The starting design is a 64-residue helical minibinder set against a bacterial VRR-NUC domain-containing protein.

Target: MKGREEQQIQKQILGYLSLKHIFAWRQNSGVFIYQDGKKKRLIRCGTPGVSDIIGFYKNKAFFIEVKTKTGRLTKRQRTFLEAVNKNGQLGVVLRDLKECVELFERWGRGESLESLRRKFR

Starting binder: MLDLLEVFEELEKRFGDDFTKEELEKLLRENGYGEKIPYFEDKSLEEIREMIRQLVKVNRDAEQ

Co-folded model of the target and the binder:
């Protein structure tokens, strides 16, 4: 699962988006084991690689993968964000609250999605 | 209990593109997302349908 630093950044970003009245939520994903007697079942929760924070702004969906400064995307996370961007929505990586603030300021001022994608990766 | 993306997928499955605000609100409450309802109160039904279509389409395409 995500480390404590990444979880703190997620919480900060969600708090900022809530303060700005931007629709967003934390998306759960992963595999967990459900035990029914002696049997174990694997239950997949969410689409593999799905981003941490999902929301809607200016008639576009946004999907934010949160990483620390040194964190790298997994292949599944990269593939998911590529699908987001191919669909014409906004898929980005944010590494701290300051980047989130900058993203939504730029987007609010009319910066193109392509420019935002190049900046926040 | 469904997460919010699954709620939106279920809404589309049950009601297609023709869902009402009441149907959305009921499904949100049933799955513990009643606190999200105010976000939709100032949106037209068309805006809500388009938003949900976009979210569901992205997730569906990413599963392919």
């Amino acid at each position: 699962m995500k480390g404590r630093e990444e979880q703190q950044i997620q919480k900060q970003i969600l708090g900022y988006l809530s303060l700005k009245h931007i629709f967003a939520w934390r998306q759960n994903s992963g595999v967990f084991i459900y035990q029914d007697g002696k049997k174990k079942r694997l239950i997949r929760c969410g689409t593999p690689g799905v981003s941490d924070i999902i929301g809607f702004y200016k008639n576009k969906a946004f999907f934010i993968e949160v990483k620390t400064k040194t964190g790298r995307l997994t292949k599944r996370q990269r593939t998911f964000l590529e699908a987001v961007n191919k669909n014409g929505q906004l898929g980005v990586v944010l590494r701290d609250l300051k980047e989130c603030v900058e993203l939504f300021e730029r987007w609010g001022r009319g910066e193109s999605l392509e420019s935002l994608r190049r900046k926040f990766r | 209990m469904l997460d919010l993306l699954e709620v939106f997928e279920e809404l589309e499955k049950r009601f297609g593109d023709d869902f009402t605000k009441e149907e959305l609100e009921k499904l949100l409450r049933e799955n513990g997302y009643g606190e999200k309802i105010p976000y939709f109160e100032d949106k037209s039904l068309e805006e809500i349908r388009e938003m949900i279509r976009q979210l569901v389409k992205v997730n569906r395409d990413a599963e392919q």

The binder's fourth helix lies across the target's strand residues Trp25, Phe56 and Phe63, reaching Thr47 in a loop and a helix bearing Phe80, Val84 and Asn87. Its first and third helices gather around target Phe23, Trp25 and Gln27. All structures and outcomes here are computed predictions, and none has been confirmed by experiment.

## Variant 1: Val58Thr

Val58Thr gives stronger predicted binding than the start and becomes the running best. In helix 4, threonine keeps valine's contacts with target Phe63, Val84, Asn87 and Gln89, and its hydroxyl may suit this partly polar site. Elsewhere, binder Lys43, Glu47 and Met51 pick up target Asn59, while binder Glu63 loses its hydrogen bond to target Thr47.

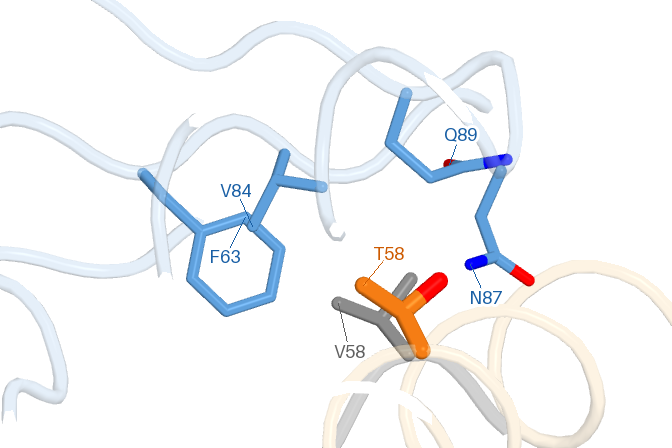
Val58Thr, with the old side chain gray, the new one orange, and target Phe63, Val84, Asn87 and Gln89 blue. These views use one predicted model apiece and draw its polar contacts as dashes; the text counts only contacts that most of the models share.

## Variant 2: Met51Ile

With Met51Ile, predicted binding is far weaker. This helix 4 methionine rests against target Phe56 and Asn59, whereas the isoleucine variant cannot be placed reliably. A branched side chain may be a poor substitute for a long, flexible one.

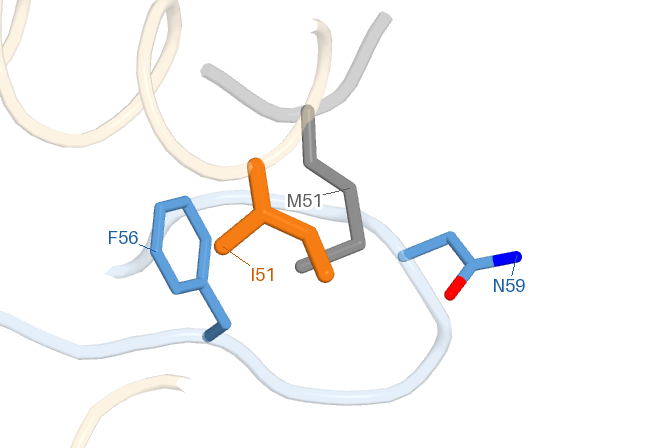
Met51Ile laid onto the earlier pose, beside target Phe56 and Asn59.

## Variant 3: Met51Ala

Met51Ala also makes predicted binding much weaker. Alanine still touches target Phe56 but misses target Asn59, which also loses its hydrogen bonds from binder Lys43 and Glu47. Both replacements suggest that methionine's reach matters.

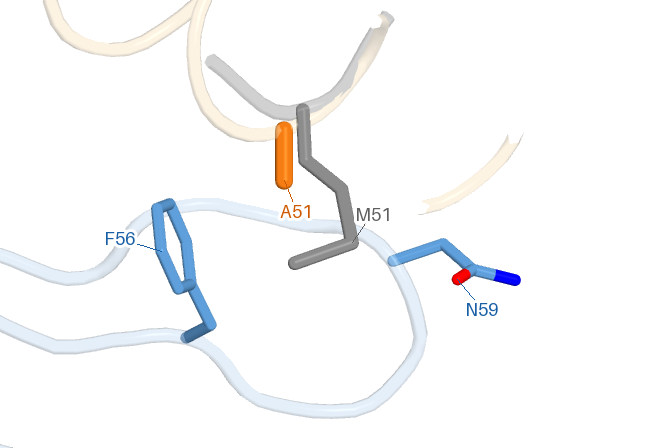
Met51Ala with target Phe56 and Asn59.

## Variant 4: Asp61Tyr

Predicted binding is far weaker after Asp61Tyr. The aspartate sits late in helix 4, against target Asn87. Tyrosine's ring may be too bulky there, although the variant yields no dependable placement to inspect.

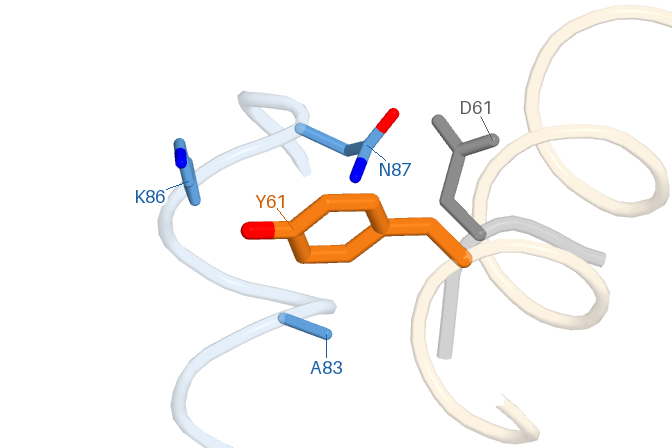
Asp61Tyr laid onto the earlier pose, near target Ala83, Lys86 and Asn87.

## Variant 5: Lys36Glu

Lys36Glu leaves predicted binding much weaker. From helix 3, lysine lies along target Phe23 and donates a hydrogen bond to the backbone of target Ala24. Glutamate is shorter, oppositely charged and unable to donate that bond, which may be why the binder's position becomes uncertain.

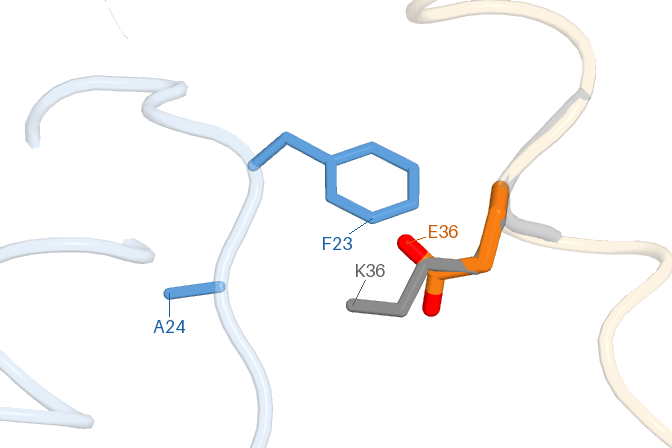
Lys36Glu laid onto the earlier pose, beside target Phe23 and Ala24.

## Variant 6: Ala62Phe

Ala62Phe weakens predicted binding sharply. Near the end of helix 4, alanine meets target Phe80, and phenylalanine adds target Thr47, Thr79 and Ala83. However, binder Lys57 and Thr58 both let go of target Asn87, suggesting that the ring fits at its neighbours' expense.

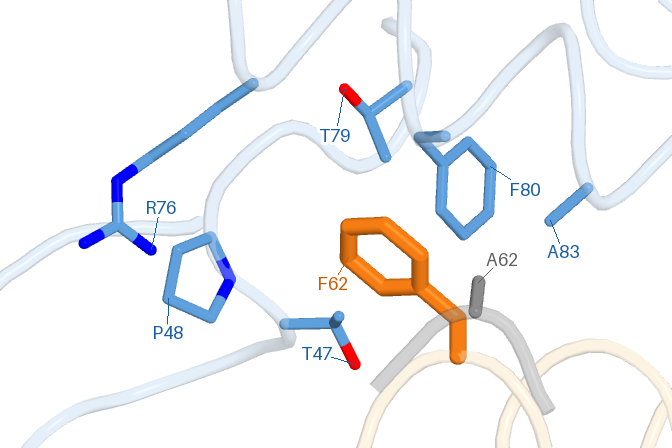
Ala62Phe among target Thr47, Thr79, Phe80 and Ala83.

## Variant 7: Gln54Gly

With Gln54Gly, predicted binding is stronger, and the change joins Val58Thr in the running best. This helix 4 glutamine only grazes target Asn87 and Gln89, and glycine just brushes Gln89. Binder Glu63 regains its hydrogen bond to target Thr47, but the contacts do not clearly explain the gain, especially as glycine usually destabilizes helices.

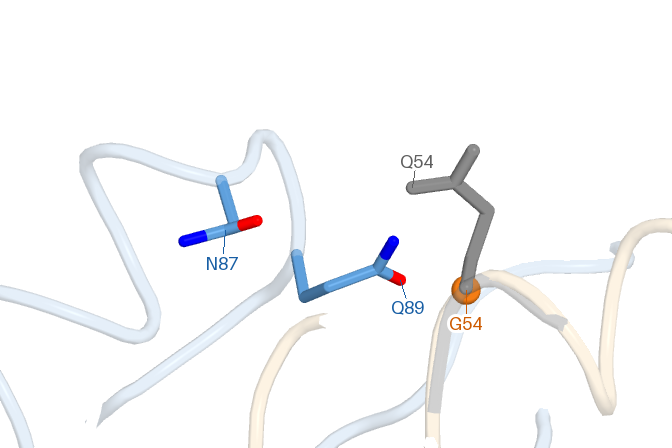
Gln54Gly beside target Asn87 and Gln89.

## Variant 8: Leu55Phe

Leu55Phe brings much weaker predicted binding. Leucine reaches from helix 4 to target Trp25, Phe56, Ala61 and Phe63, and phenylalanine trades Ala61 for Ile54. Both side chains are hydrophobic, so this patch probably selects for size and shape too.

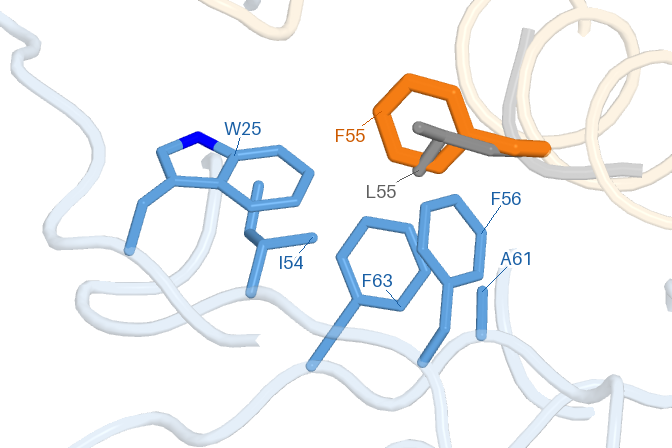
Leu55Phe against target Trp25, Ile54, Phe56, Ala61 and Phe63.

## Variant 9: Glu47Tyr + Lys57Leu + Asn59Gln

Together, Glu47Tyr + Lys57Leu + Asn59Gln make predicted binding far weaker. Along helix 4, Tyr47 touches target Asn59 without glutamate's hydrogen bond, and Leu57 gives up lysine's bond to target Asn87. Binder Gln59 preserves the bond to target Thr47. The lost polar links may matter, but no single change can be blamed.

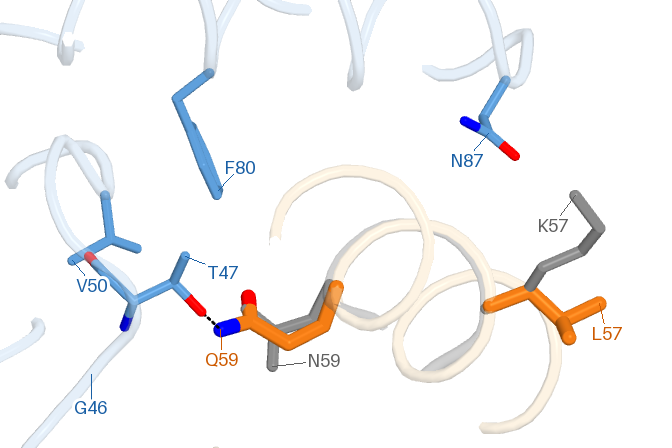
Asn59Gln and Lys57Leu with target Thr47, Val50, Phe80 and Asn87.

## Variant 10: Ala62Gln

Predicted binding is much weaker with Ala62Gln. Glutamine keeps alanine's contact with target Phe80, but binder Thr58 comes away from target Asn87, as it does with Ala62Phe. Similar results from polar and aromatic replacements point to size as the problem.

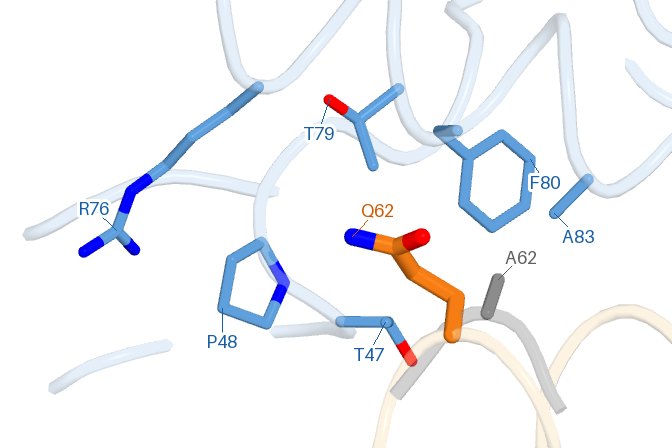
Ala62Gln near target Thr47, Thr79, Phe80 and Ala83.

## Variant 11: Tyr39Met + Ala62Gln + Glu63His

For Tyr39Met + Ala62Gln + Glu63His, predicted binding is again far weaker. Met39 in helix 3 retains target His21 and Phe23, and binder Gln62 spreads onto target Thr47 and Ala83. Binder His63 loses glutamate's hydrogen bond to Thr47. Since Ala62Gln is costly alone, the other changes are hard to judge.

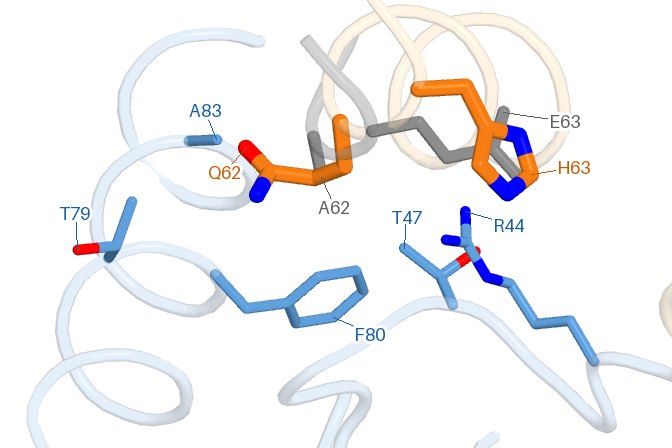
Ala62Gln and Glu63His with target Arg44, Thr47, Phe80 and Ala83.

## Variant 12: Leu5Gln

Leu5Gln greatly weakens predicted binding. The helix 1 leucine leans on target Gln27, while glutamine finds no consistent partner. The binder shifts and helix 4 loses contacts with target Thr47, Ala61 and Asn87, so a hydrophobic residue here may steady the whole arrangement.

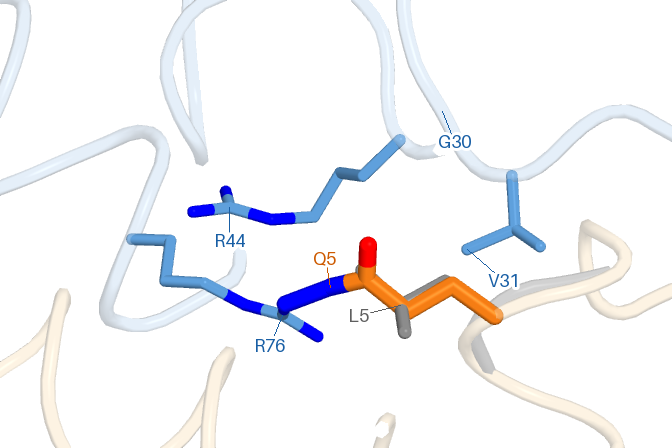
Leu5Gln with the old binder laid onto the new pose, showing target Gly30, Val31, Arg44 and Arg76.

## Variant 13: Leu4Tyr

Leu4Tyr gives weaker predicted binding. Like leucine, tyrosine reaches from helix 1 to target Phe23 and Trp25. Its bulk may disturb its surroundings, since binder Lys36 loses its bond to target Ala24 and binder Leu55 parts from target Trp25.

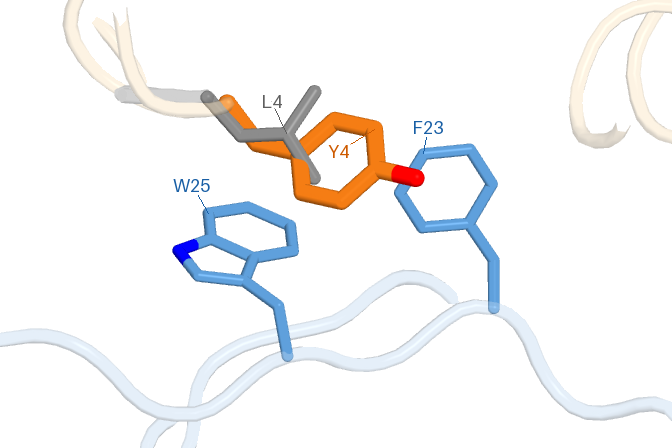
Leu4Tyr against target Phe23 and Trp25.

## Variant 14: Leu4Val

Predicted binding is weaker with Leu4Val too. Valine keeps target Phe23 and Trp25, but binder Phe8 loses Trp25, and binder Asp3 switches its hydrogen bond from target Gln27 to the Asn28 backbone. With both a larger and a smaller residue faring worse, position 4 seems to prefer leucine's size.

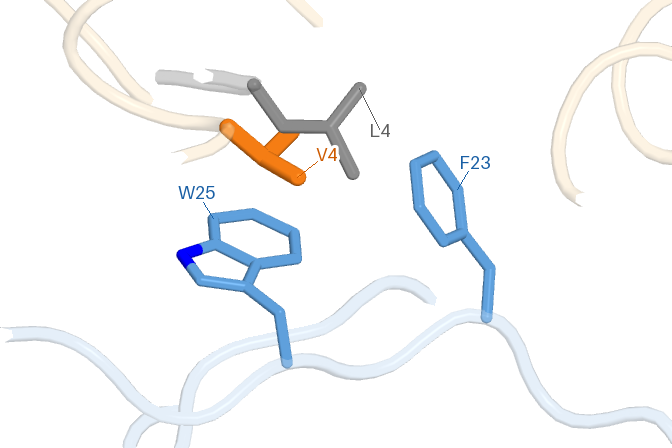
Leu4Val against target Phe23 and Trp25.

## Variant 15: Asp61Leu

Asp61Leu makes predicted binding weaker. In the running best, aspartate hydrogen-bonds to target Asn87. Leucine can only rest against it, and binder Lys57 loses its own bond to Asn87 as well. Taken with Asp61Tyr, this suggests a preference for a compact polar group.

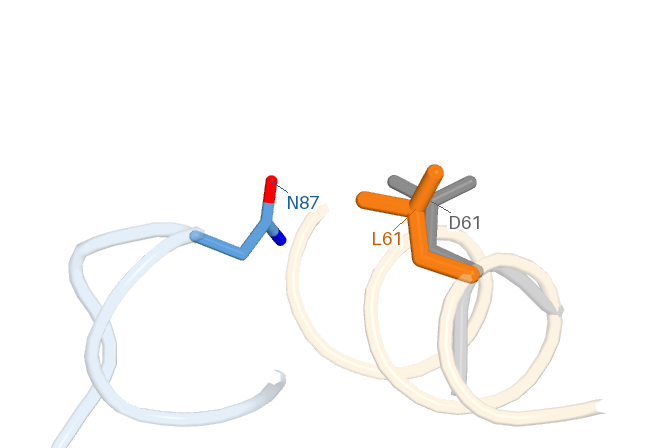
Asp61Leu beside target Asn87.

## Variant 16: Ile52Gln + Thr58Ile + Ala62Asn

Ile52Gln + Thr58Ile + Ala62Asn leaves predicted binding far weaker. Before these helix 4 changes, Ile52 skims target Phe56, Thr58 meets target Phe63, Val84 and Asn87, and Ala62 touches target Phe80. Afterwards the binder has no trustworthy placement. Crowding at position 62 would fit earlier results, but the cause is not isolated.

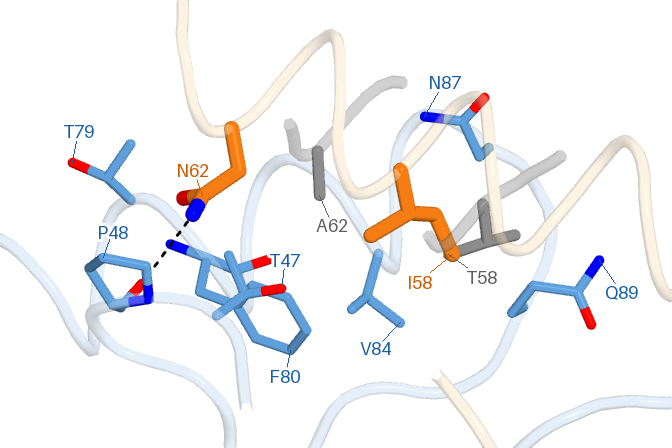
Thr58Ile and Ala62Asn with target Thr47, Phe80, Val84 and Asn87.

## Variant 17: Leu4Met + Leu5Ile + Asp61Asn

With Leu4Met + Leu5Ile + Asp61Asn, predicted binding is essentially unchanged, and the running best stays. Binder Met4 keeps target Phe23 and Trp25, while binder Ile5 keeps target Gln27 and adds Ile54. Binder Asn61 still bonds to target Asn87, though binder Lys57 no longer does. These conservative changes are tolerated as a group, but could hide offsetting effects.

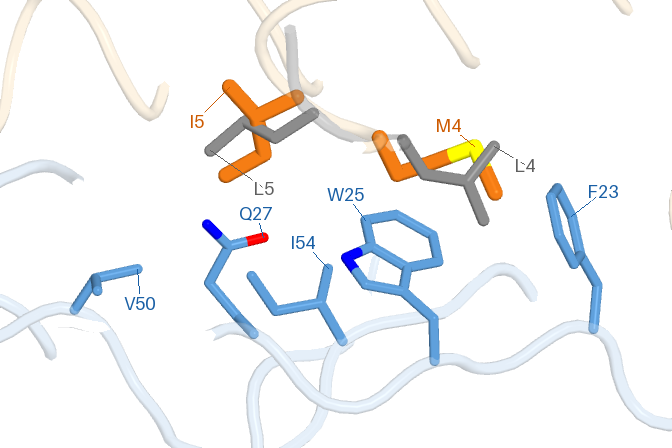
Leu5Ile and Leu4Met with target Phe23, Trp25, Gln27 and Ile54.

## Variant 18: Lys36Arg + Thr58Ala + Asn59Val

Lys36Arg + Thr58Ala + Asn59Val gives stronger predicted binding and becomes the running best. Arginine preserves lysine's contact with target Phe23 and its bond to the Ala24 backbone. Binder Ala58 keeps target Val84 and Asn87 but releases Phe63. Binder Val59 takes up Phe63 and rests against target Thr47 in place of asparagine's hydrogen bond. The two neighbours may share this surface better, although no change can be credited alone.

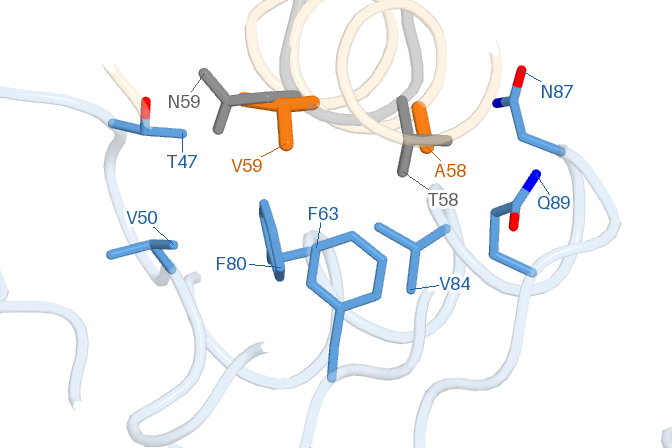
Thr58Ala and Asn59Val with target Thr47, Phe63, Val84 and Asn87.

## What the predictions favor

The overall best is variant 18, carrying Lys36Arg + Gln54Gly + Val58Ala + Asn59Val relative to the start. Its predicted binding is far stronger than the starting design's, and its interface is modelled with confidence.

Final binder: MLDLLEVFEELEKRFGDDFTKEELEKLLRENGYGERIPYFEDKSLEEIREMIRGLVKAVRDAEQ

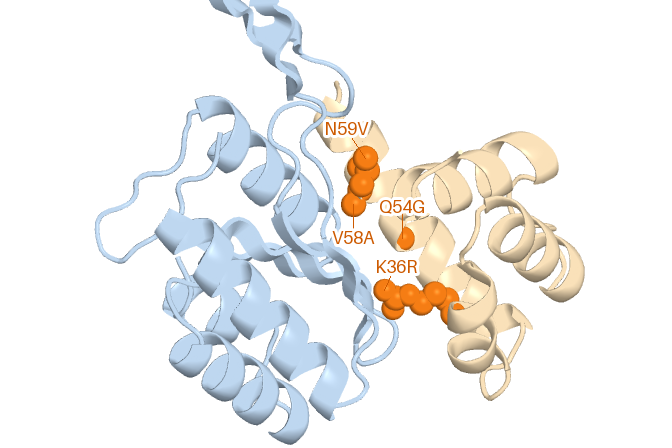
The final complex, with the target pale blue, the binder pale orange and side chains that differ from the start as orange spheres.

The predictions favor a closely fitted hydrophobic centre. On helix 4, that means a long, flexible Met51 against target Phe56 and Asn59, and Leu55 against target Phe56, Ala61 and Phe63. Small residues suit binder positions 54 and 62, and the binder's Ala58 and Val59 do well in combination with Arg36. Around target Phe23 and Trp25, the binder uses a leucine-sized residue at position 4 and the aromatic Phe8, Tyr39 and Phe40, with an aliphatic residue at position 5 against target Gln27.

Around that centre, the predictions favor hydrogen bonds: a long, positive donor at binder position 36 for the target's Ala24 backbone, and a compact polar residue at 61, alongside Lys57, for target Asn87. Binder Asp3, Glu47 and Glu63 bond to target Gln27, Asn59 and Thr47 respectively, though none is changed alone.

They disfavor extra bulk at binder positions 4, 55 and 62, shorter side chains at 4 and 51, a polar residue at 5, a negative charge at 36, and a hydrophobic or aromatic residue at 61. On this target, a larger side chain can touch more of the surface and still weaken predicted binding, so judge each change by what its neighbours keep as well as by what it gains.